Shaping a minibinder against adenosylcobinamide kinase

The target is adenosylcobinamide kinase from Halalkalibacterium halodurans: MHFVTGGAFHGKHQWVREHYKLQRRSDYVVHNGFAGAKVLPSSIEEGELVIVTGLHLYIRMLLGHEEPRTVLKHWLQDAISWEKGGKTVVLIGNEIGKGIVPVKREDREWRDLVGLCYQDIVRLAERVDLIWYGLNQQIK

The starting design is a minibinder of 65 residues: NRELEETVRSAEEIQKILLRLVEEAGKSGKIGKDKVFLIQGTLQDENSEMTSLKWIAEYIMELLQ

Structure prediction before any mutation:
């Protein structure tokens, strides 16, 4: 898995577009946590490159589960199995937790859950890039 | 205060409109799939101020001409 993270406005999507040369290929699918159904995909039928973006928002929807971190861990095993089947999986999520501590309890819980889930993702990912002002820093 | 409230509501409404326009333009082939990915990511990654939304809207309109 390739995990790409960083703050808002840091150019994560532009970097991924250029890095994977998305303008020159059509063999990819995008699962967008910003739009539509906010459930992580359970199966992937098409595309050699699978991009899951808005990961922090997919994680927000897990707050309703008894064990949201465990739900994500199970899904990460599904993503690993897709890669064993020959796909490339890219996860894009915002860094959450910089700046002012949120006033609402749910927003604090979301921030903490994202931090824990990102630790689990980084542990399993083969490559991790932090995007900072349009530049990547490969940290794994 | 009413002007500030209208500005905030307009920003959210404009963001939603832009997201729909980009999605429809991608489905119709007017905008390449890679540019849809980029524009949607930029709009949604930003809890955007009106100035940023205006810039993005101008960019989208140029692409659709």
């Amino acid at each position: 898995m390739h995990f790409v993270t960083g703050g808002a406005f840091h150019g994560k999507h532009q970097w991924v577009r250029e890095h994977y040369k998305l303008q020159r290929r059509s063999d990819y699918v995008v699962h967008n946590g910003f739009a539509g159904a906010k459930v992580l995909p359970s199966s992937i039928e098409e595309g050699e490159l699978v991009i899951v973006t808005g990961l922090h928002l997919y994680i927000r929807m897990l707050l309703g589960h008894e064990e949201p971190r465990t739900v994500l861990k199970h899904w990460l095993q599904d993503a690993i199995s897709w890669e064993k089947g020959g796909k490339t999986v890219v996860l894009i999520g915002n860094e959450i937790g910089k700046g002012i501590v949120p006033v609402k309890r749910e927003d604090r819980e979301w921030r903490d859950l994202v931090g824990l889930c990102y630790q689990d993702i980084v542990r399993l990912a083969e490559r991790v890039d932090l995007i900072w002002y349009g530049l990547n820093q490969q940290i794994k | 205060n009413r002007e500030l409230e209208e500005t905030v509501r307009s920003a959210e409404e404009i963001q939603k409109i832009l997201l729909r326009l980009v999605e429809e333009a991608g489905k119709s082939g007017k905008i390449g799939k890679d540019k849809v990915f980029l524009i949607q990511g930029t709009l949604q990654d930003e809890n955007s101020e009106m100035t940023s939304l205006k810039w993005i809207a101008e960019y989208i309109m140029e692409l659709l001409q």

The binder lays its second helix across a mixed surface. Target V16, L22, V30, I51 and I92 form a hydrophobic pocket bordered by target H13 and R17. Further along, the target offers polar groups at K12, N32 and N94, and aromatic rings at F9 and F34.

Every structure and binding outcome here is a computer prediction, with nothing measured. Each variant is built on the best design so far, the incumbent, and compared with it. Swaps always belong to the binder, and target residues are marked as such.

Binder K33 hydrogen-bonds to the backbone of target Y28, while binder D34 forms a salt bridge with target R17. What does K33N/D34R do to affinity? It lowers predicted affinity, and the binder has no reliable placement. An arginine facing target R17 could turn attraction into repulsion, though the two swaps cannot be judged separately.

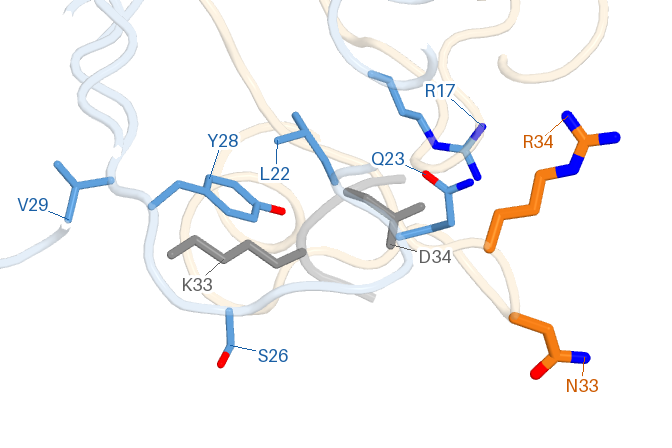
K33N/D34R is overlaid on the earlier pose near target R17 and Y28, with old side chains gray, new ones orange and target residues blue. Throughout, dashed lines are the polar contacts of just the one model drawn; the text goes by what most predictions agree on, which may be fewer bonds.

Binder D45 pairs with the charge of target K12 and hydrogen-bonds to target N94. Is D45N a gain or a loss for binding? Seemingly a loss, with no dependable complex predicted. Asparagine keeps roughly the same shape but is neutral, which suggests that the negative charge matters here.

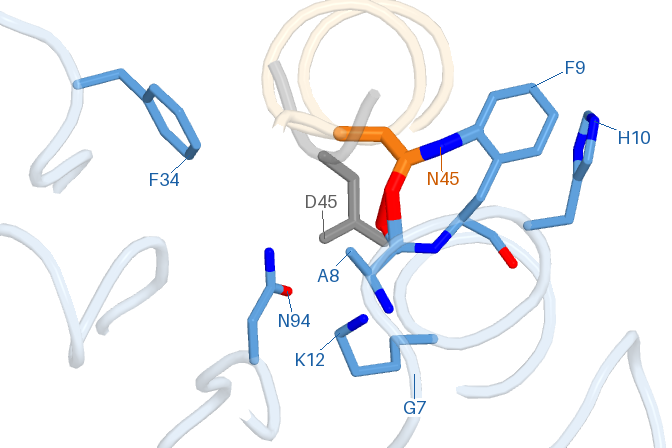
D45N is shown with target A8, F9, K12 and N94.

Binder K33 rests against target Y28, binder K35 grazes target R17, and binder F37 fills the hydrophobic pocket. After K33F/K35G/F37Y, how well does the design bind? Probably less well, as the prediction no longer places it with confidence. Glycine may loosen the helix, and tyrosine may bring a hydroxyl into oily surroundings.

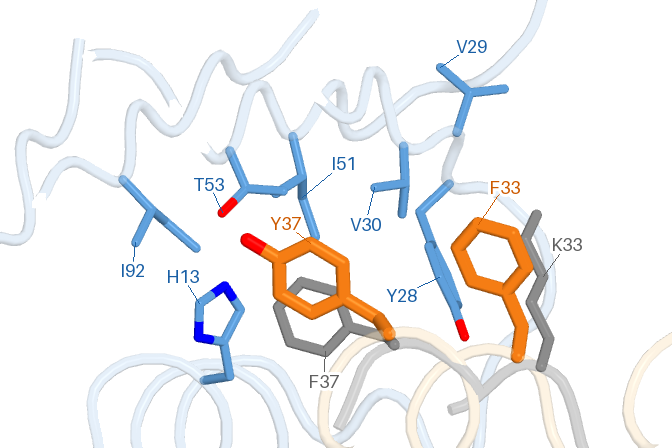
K33F and F37Y are overlaid on the earlier pose beside target H13, Y28, V30 and I51.

F37N/Q44H replaces both the pocket phenylalanine and a glutamine that hydrogen-bonds to target N32 and leans on target F34. Is it likely to harm binding? Yes, harm is predicted, and the docking becomes uncertain. Small, polar asparagine seems a poor filling for the pocket, although the histidine may contribute.

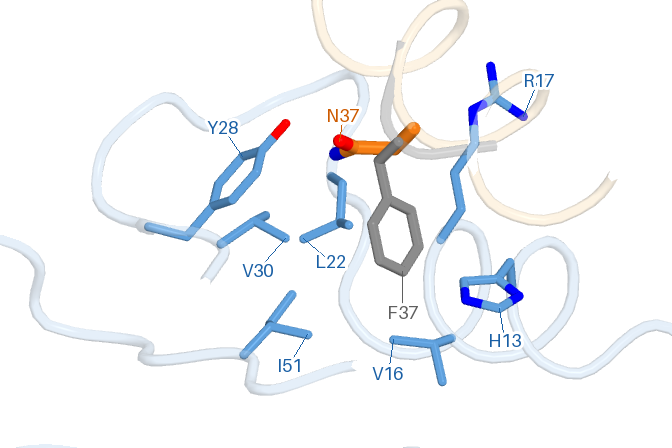
F37N is overlaid on the earlier pose among target V16, L22, V30 and I51.

Assume D34R/F37N/E46F is introduced, changing the partner of target R17, the pocket residue, and a glutamate bonded to the backbone of target F9. Is binding predicted to drop? Yes, and no convincing complex emerges. Charge repulsion and an underfilled pocket are plausible causes, while the effect of E46F remains unknown.

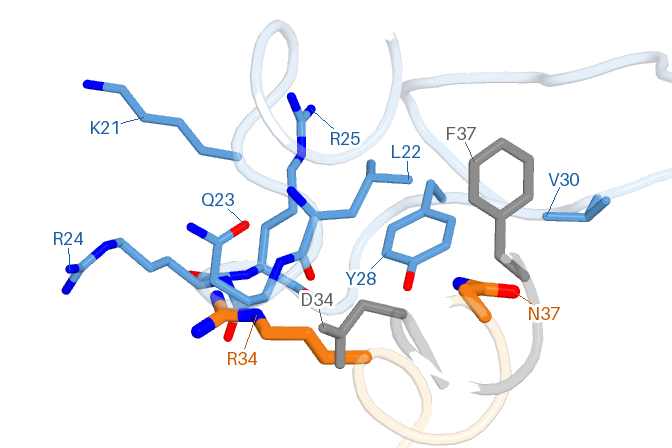
D34R and F37N are overlaid on the earlier pose near target L22, Q23, Y28 and V30.

The ring of binder F37 touches target H13 and R17 as well as the pocket's hydrophobic lining. How does F37L affect recognition of the target? Predicted recognition suffers, and the binder's position is unclear. Leucine is still hydrophobic, so the pocket appears to need the size or flat shape of the ring too.

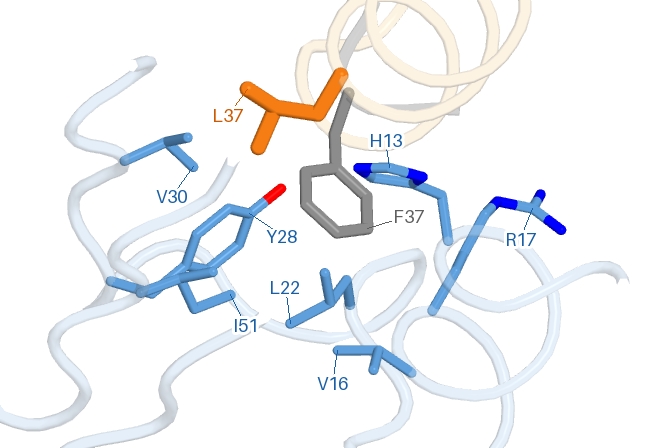
F37L is overlaid on the earlier pose among target H13, V16, L22 and V30.

Binder G41, in the second helix, just brushes target H13. What does G41Q do to affinity? Computed affinity falls, without a trustworthy bound structure. Glutamine usually suits a helix better than glycine does, so a lack of room against the target is a reasonable guess.

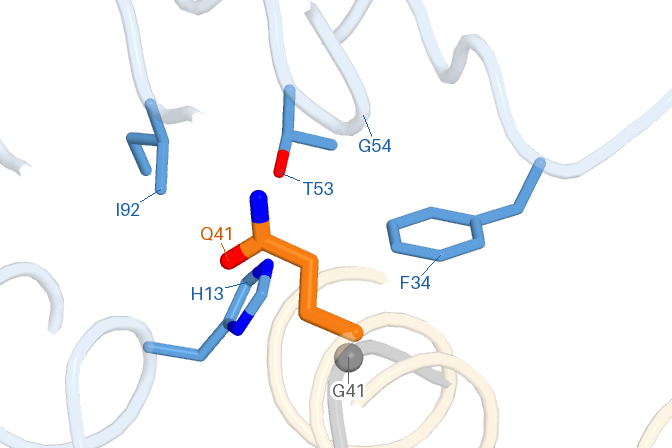
G41Q is overlaid on the earlier pose near target H13, T53 and I92.

Binder L38 lies against H13, Q14 and R17 on a target helix. Is L38D a gain or a loss? Seemingly a large gain in predicted binding, and it replaces the starting design as the incumbent. D38 forms a salt bridge with target R17 and the binder shifts. Binder E5 now pairs with target K104, and binder Q15 and L19 meet target F34. An acid probably suits the pocket's charged rim better than leucine, and the repositioning may supply part of the benefit.

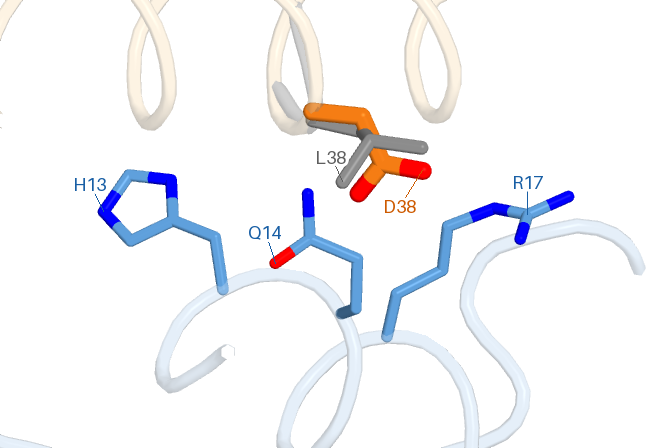
L38D is shown with target H13, Q14 and R17.

In the binder's first helix, L19 touches target F34 and A35. In the second, Q40 and E62 skim target N32 and V103, respectively. After L19K/Q40E/E62A, how well does the design bind? Far less well, by prediction, with no settled placement. All three swaps alter charge, and the contacts do not single out a cause.

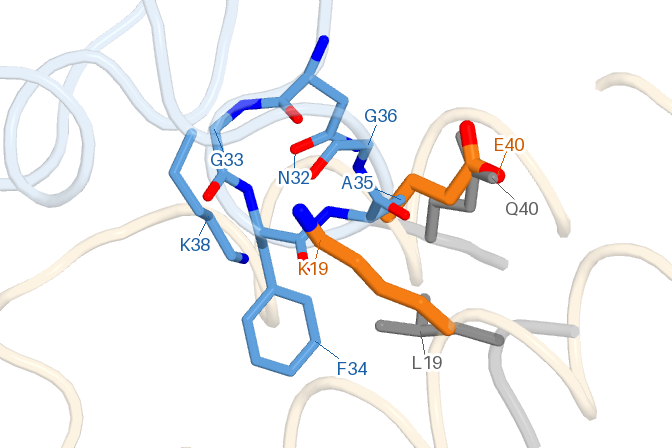
L19K and Q40E are overlaid on the earlier pose near target N32, F34 and A35.

Binder D45 now bonds to target K12, N94 and the backbone of target F9, while binder T51 rests on target W110. Is D45L/T51N likely to be harmful? Yes, it is predicted to be very harmful, leaving the complex ill defined. Leucine cannot make aspartate's polar bonds, an explanation consistent with D45N, though T51N may add to the cost.

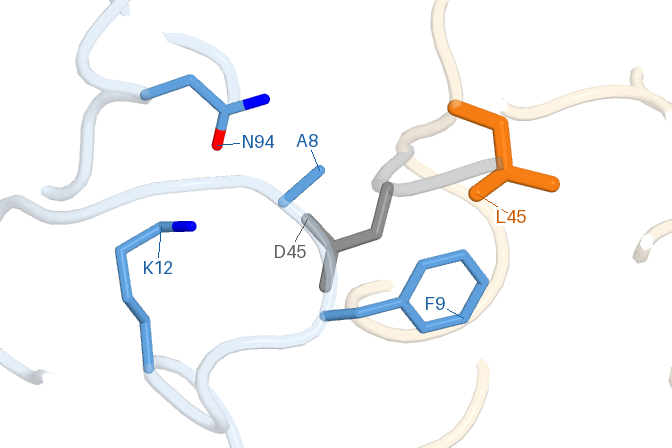
D45L is shown with target A8, F9, K12 and N94.

Binder Q44 contacts target N32 and F34, binder E58 pairs with target K104 close to the like charge of target D107, and binder Y59 scarcely reaches target V103. If Q44W/E58Q/Y59W is introduced, is binding predicted to drop? Yes, steeply, and no reliable arrangement is found. Crowding at position 44 and the loss of E58's salt bridge could each play a part.

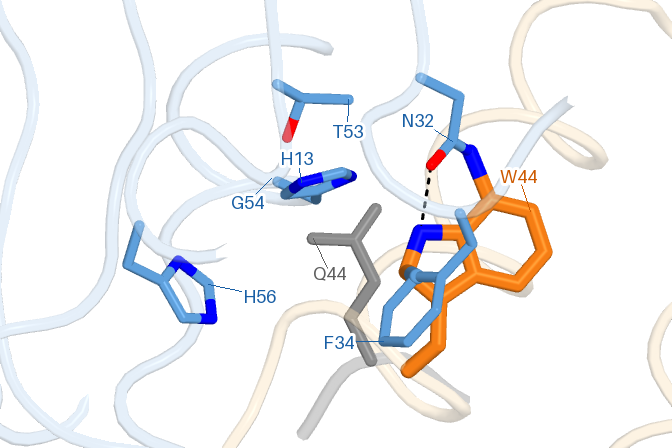
Q44W is shown with target N32, F34 and H56.

Q44N shortens the side chain that reaches target N32 and F34 by one carbon. What is its effect on recognition? Modelled recognition suffers greatly, and the binder cannot be placed securely. Since the amide group is retained, glutamine's reach is probably what counts.

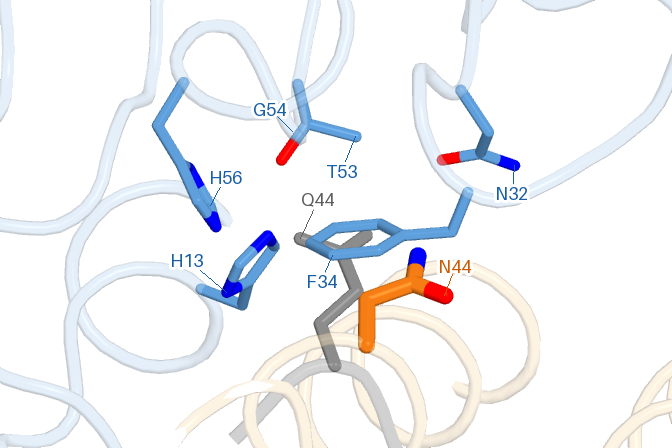
Q44N is shown with target N32, F34, G54 and H56.

Binder K33 sits against target Y28 and bonds to its backbone, whereas binder E62 has only a glancing contact with target V103. What does K33P/E62A do to affinity? It sharply lowers predicted affinity and leaves the docking in doubt. Proline lacks lysine's hydrogen-bond donors and restricts the backbone, making it the likelier culprit, but neither swap is tested alone.

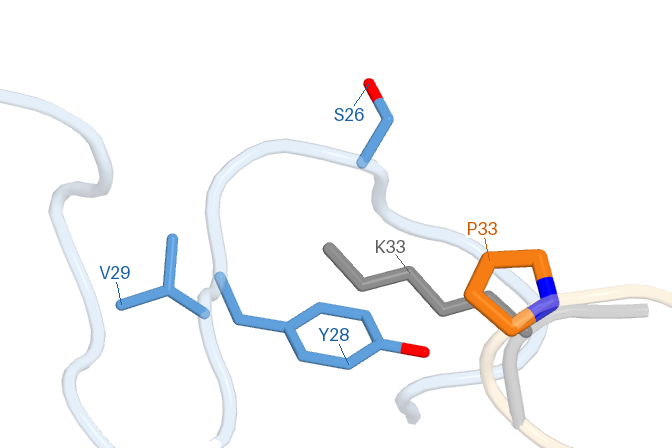
K33P is shown with target S26, Y28 and V29.

Binder Q40 only grazes target N32. Is Q40Y a gain or a loss? Seemingly a loss in computed binding. The tyrosine does settle against target N32, binder L43 meets target F34, and binder Q44 bonds to the backbone of target G54. However, binder E5 loses its salt bridge to target K104, and binder F37 loses a backbone hydrogen bond to target H13. Accommodating the ring may cost more elsewhere than it earns locally.

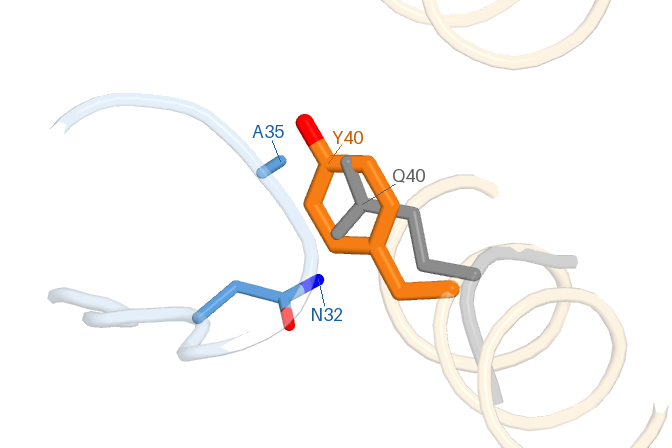
Q40Y is shown with target N32 and A35.

F37Y adds a hydroxyl to the ring enclosed by target V16, L22, V30, I51 and I92. How well does the design bind afterwards? Probably much less well, with no credible complex predicted. Taken with F37L, this suggests a pocket closely matched to phenylalanine, lacking either room or a bonding partner for the hydroxyl.

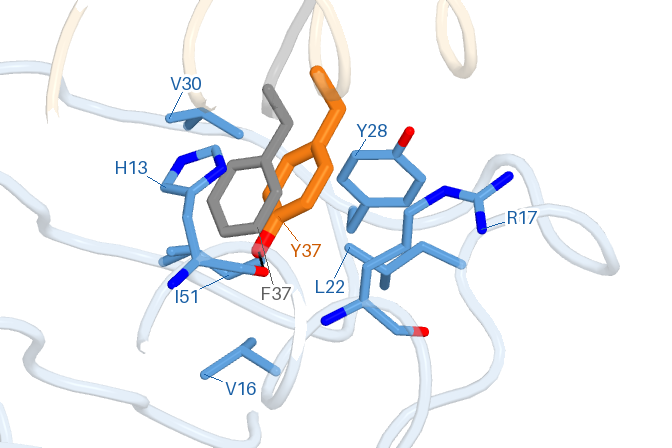
F37Y is shown among target H13, V16, L22, V30 and I51.

Binder L19 and Q44 both touch target F34, while binder S52 makes no lasting contact. Is L19K/Q44N/S52E likely to harm binding? Yes, severe harm is predicted, and the bound geometry is uncertain. Q44N causes a large loss by itself, so this result says little about its companions.

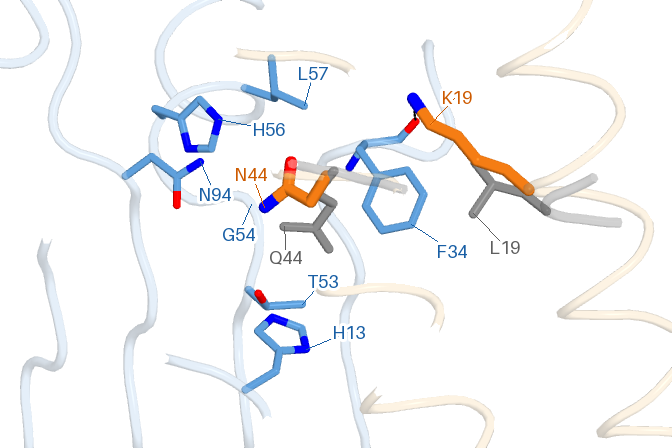
L19K and Q44N are shown with target F34, H56, L57 and N94.

Assume L19K/Q44N is introduced with binder S52 left intact, changing only the residues that face target N32, F34 and A35. Is binding predicted to drop? Yes, heavily, again without a dependable placement. S52E is therefore unnecessary for the loss, and the shortened side chain at position 44 may be explanation enough.

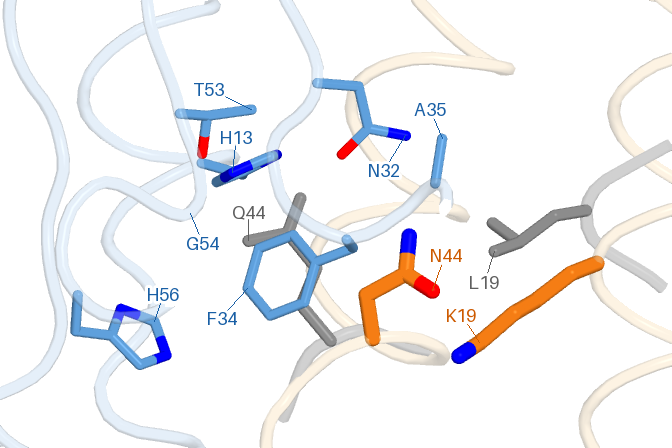
L19K/Q44N is shown with target N32, F34 and A35.

Binder V22, in the first helix, has no steady partner on the target. In the second, E46 lies against target F9 and S48 hydrogen-bonds to target N94. How does V22A/E46M/S48D affect recognition? Predicted recognition improves, and this variant becomes the incumbent. D48 keeps the bond to target N94 and also touches and hydrogen-bonds to target H56. M46 stays on target F9, where a nonpolar side chain may fit better, and A22 makes no steady contact.

Elsewhere, binder K16 replaces L19 against target A35, binder L43 meets target F34, and binder D34 loses its salt bridge to target R17. The new bond to target H56 is an appealing explanation, but no single swap can take the credit.

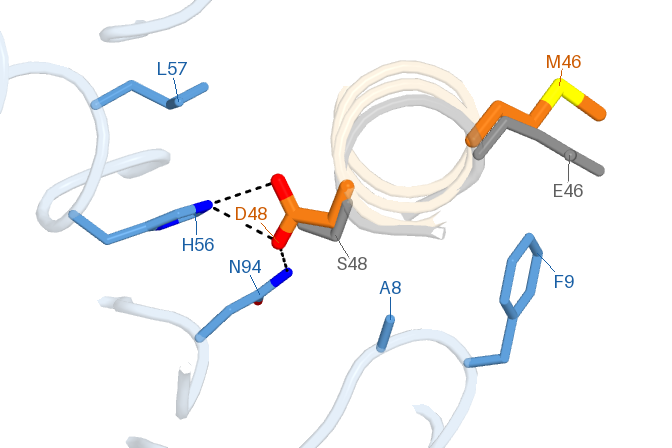
E46M and S48D are shown with target F9, H56 and N94.

Binder L19 still rests on target F34, and its neighbour R20 has no stable contact with the target. What does L19K/R20K do to affinity? It raises predicted affinity, and both swaps are kept. K19 remains against target F34, plausibly through its hydrocarbon stem, while K20 stays unengaged. Binder A22 now reaches target F34, binder Q40 bonds to target N32, and binder D34 regains its salt bridge with target R17. Binder E5, Q15 and K16 give up their contacts with target K104, F34 and A35, respectively.

The benefit may come from this readjustment, and cannot be assigned to either swap. The earlier losses involving L19K may thus reflect its companion swaps or the different incumbent.

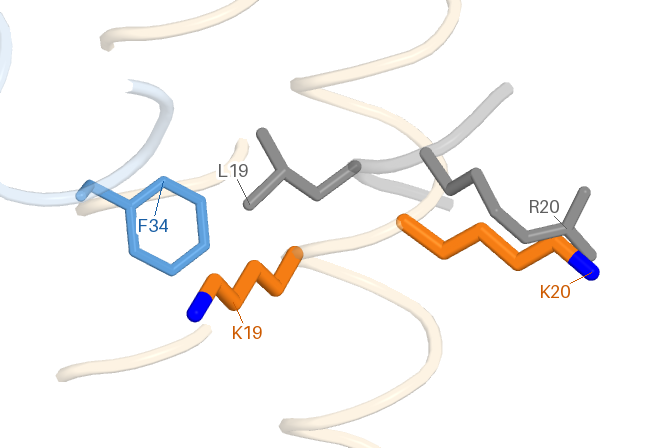
L19K/R20K is shown near target F34, with the old binder overlaid on the new pose.

The best design overall carries L19K/R20K/V22A/L38D/E46M/S48D and is predicted, with a confidently modelled interface, to bind far better than the start: NRELEETVRSAEEIQKILKKLAEEAGKSGKIGKDKVFDIQGTLQDMNDEMTSLKWIAEYIMELLQ

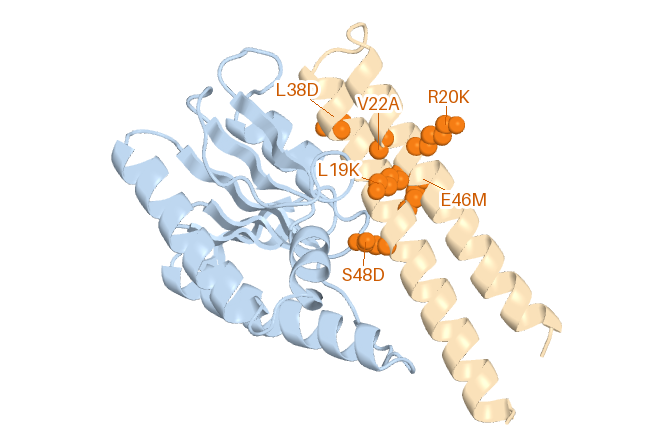
The final complex shows the target in pale blue and the binder in pale orange, with side chains that differ from the start as orange spheres.

The predictions favor a binder whose second helix carries most of the interface. They favor phenylalanine at 37 for the hydrophobic pocket, aspartates at 34 and 38 for target R17, glycine at 41, and the full length of glutamine at 44 beside target F34 and H56. Aspartate at 45 serves target N94 and the backbone of target F9, while lysine at 33 holds the backbone of target Y28. Of the changes, aspartate at 38 has the clearest support.

Methionine at 46 against target F9, aspartate at 48 by target H56 and N94, and lysine at 19 and alanine at 22 near target F34 are favored as parts of combined swaps. Binder W55, which is never varied, extends the interface over target P102, D107 and W110, and binder E58 pairs with target K104.

The predictions disfavor shrinking the residue at 37 or adding a hydroxyl to it, shortening 44, removing the charge at 45, and placing tyrosine at 40 or glutamine at 41. Replacing K33 or reversing the charge at 34 also looks unfavorable, though that evidence comes only from variants with several swaps.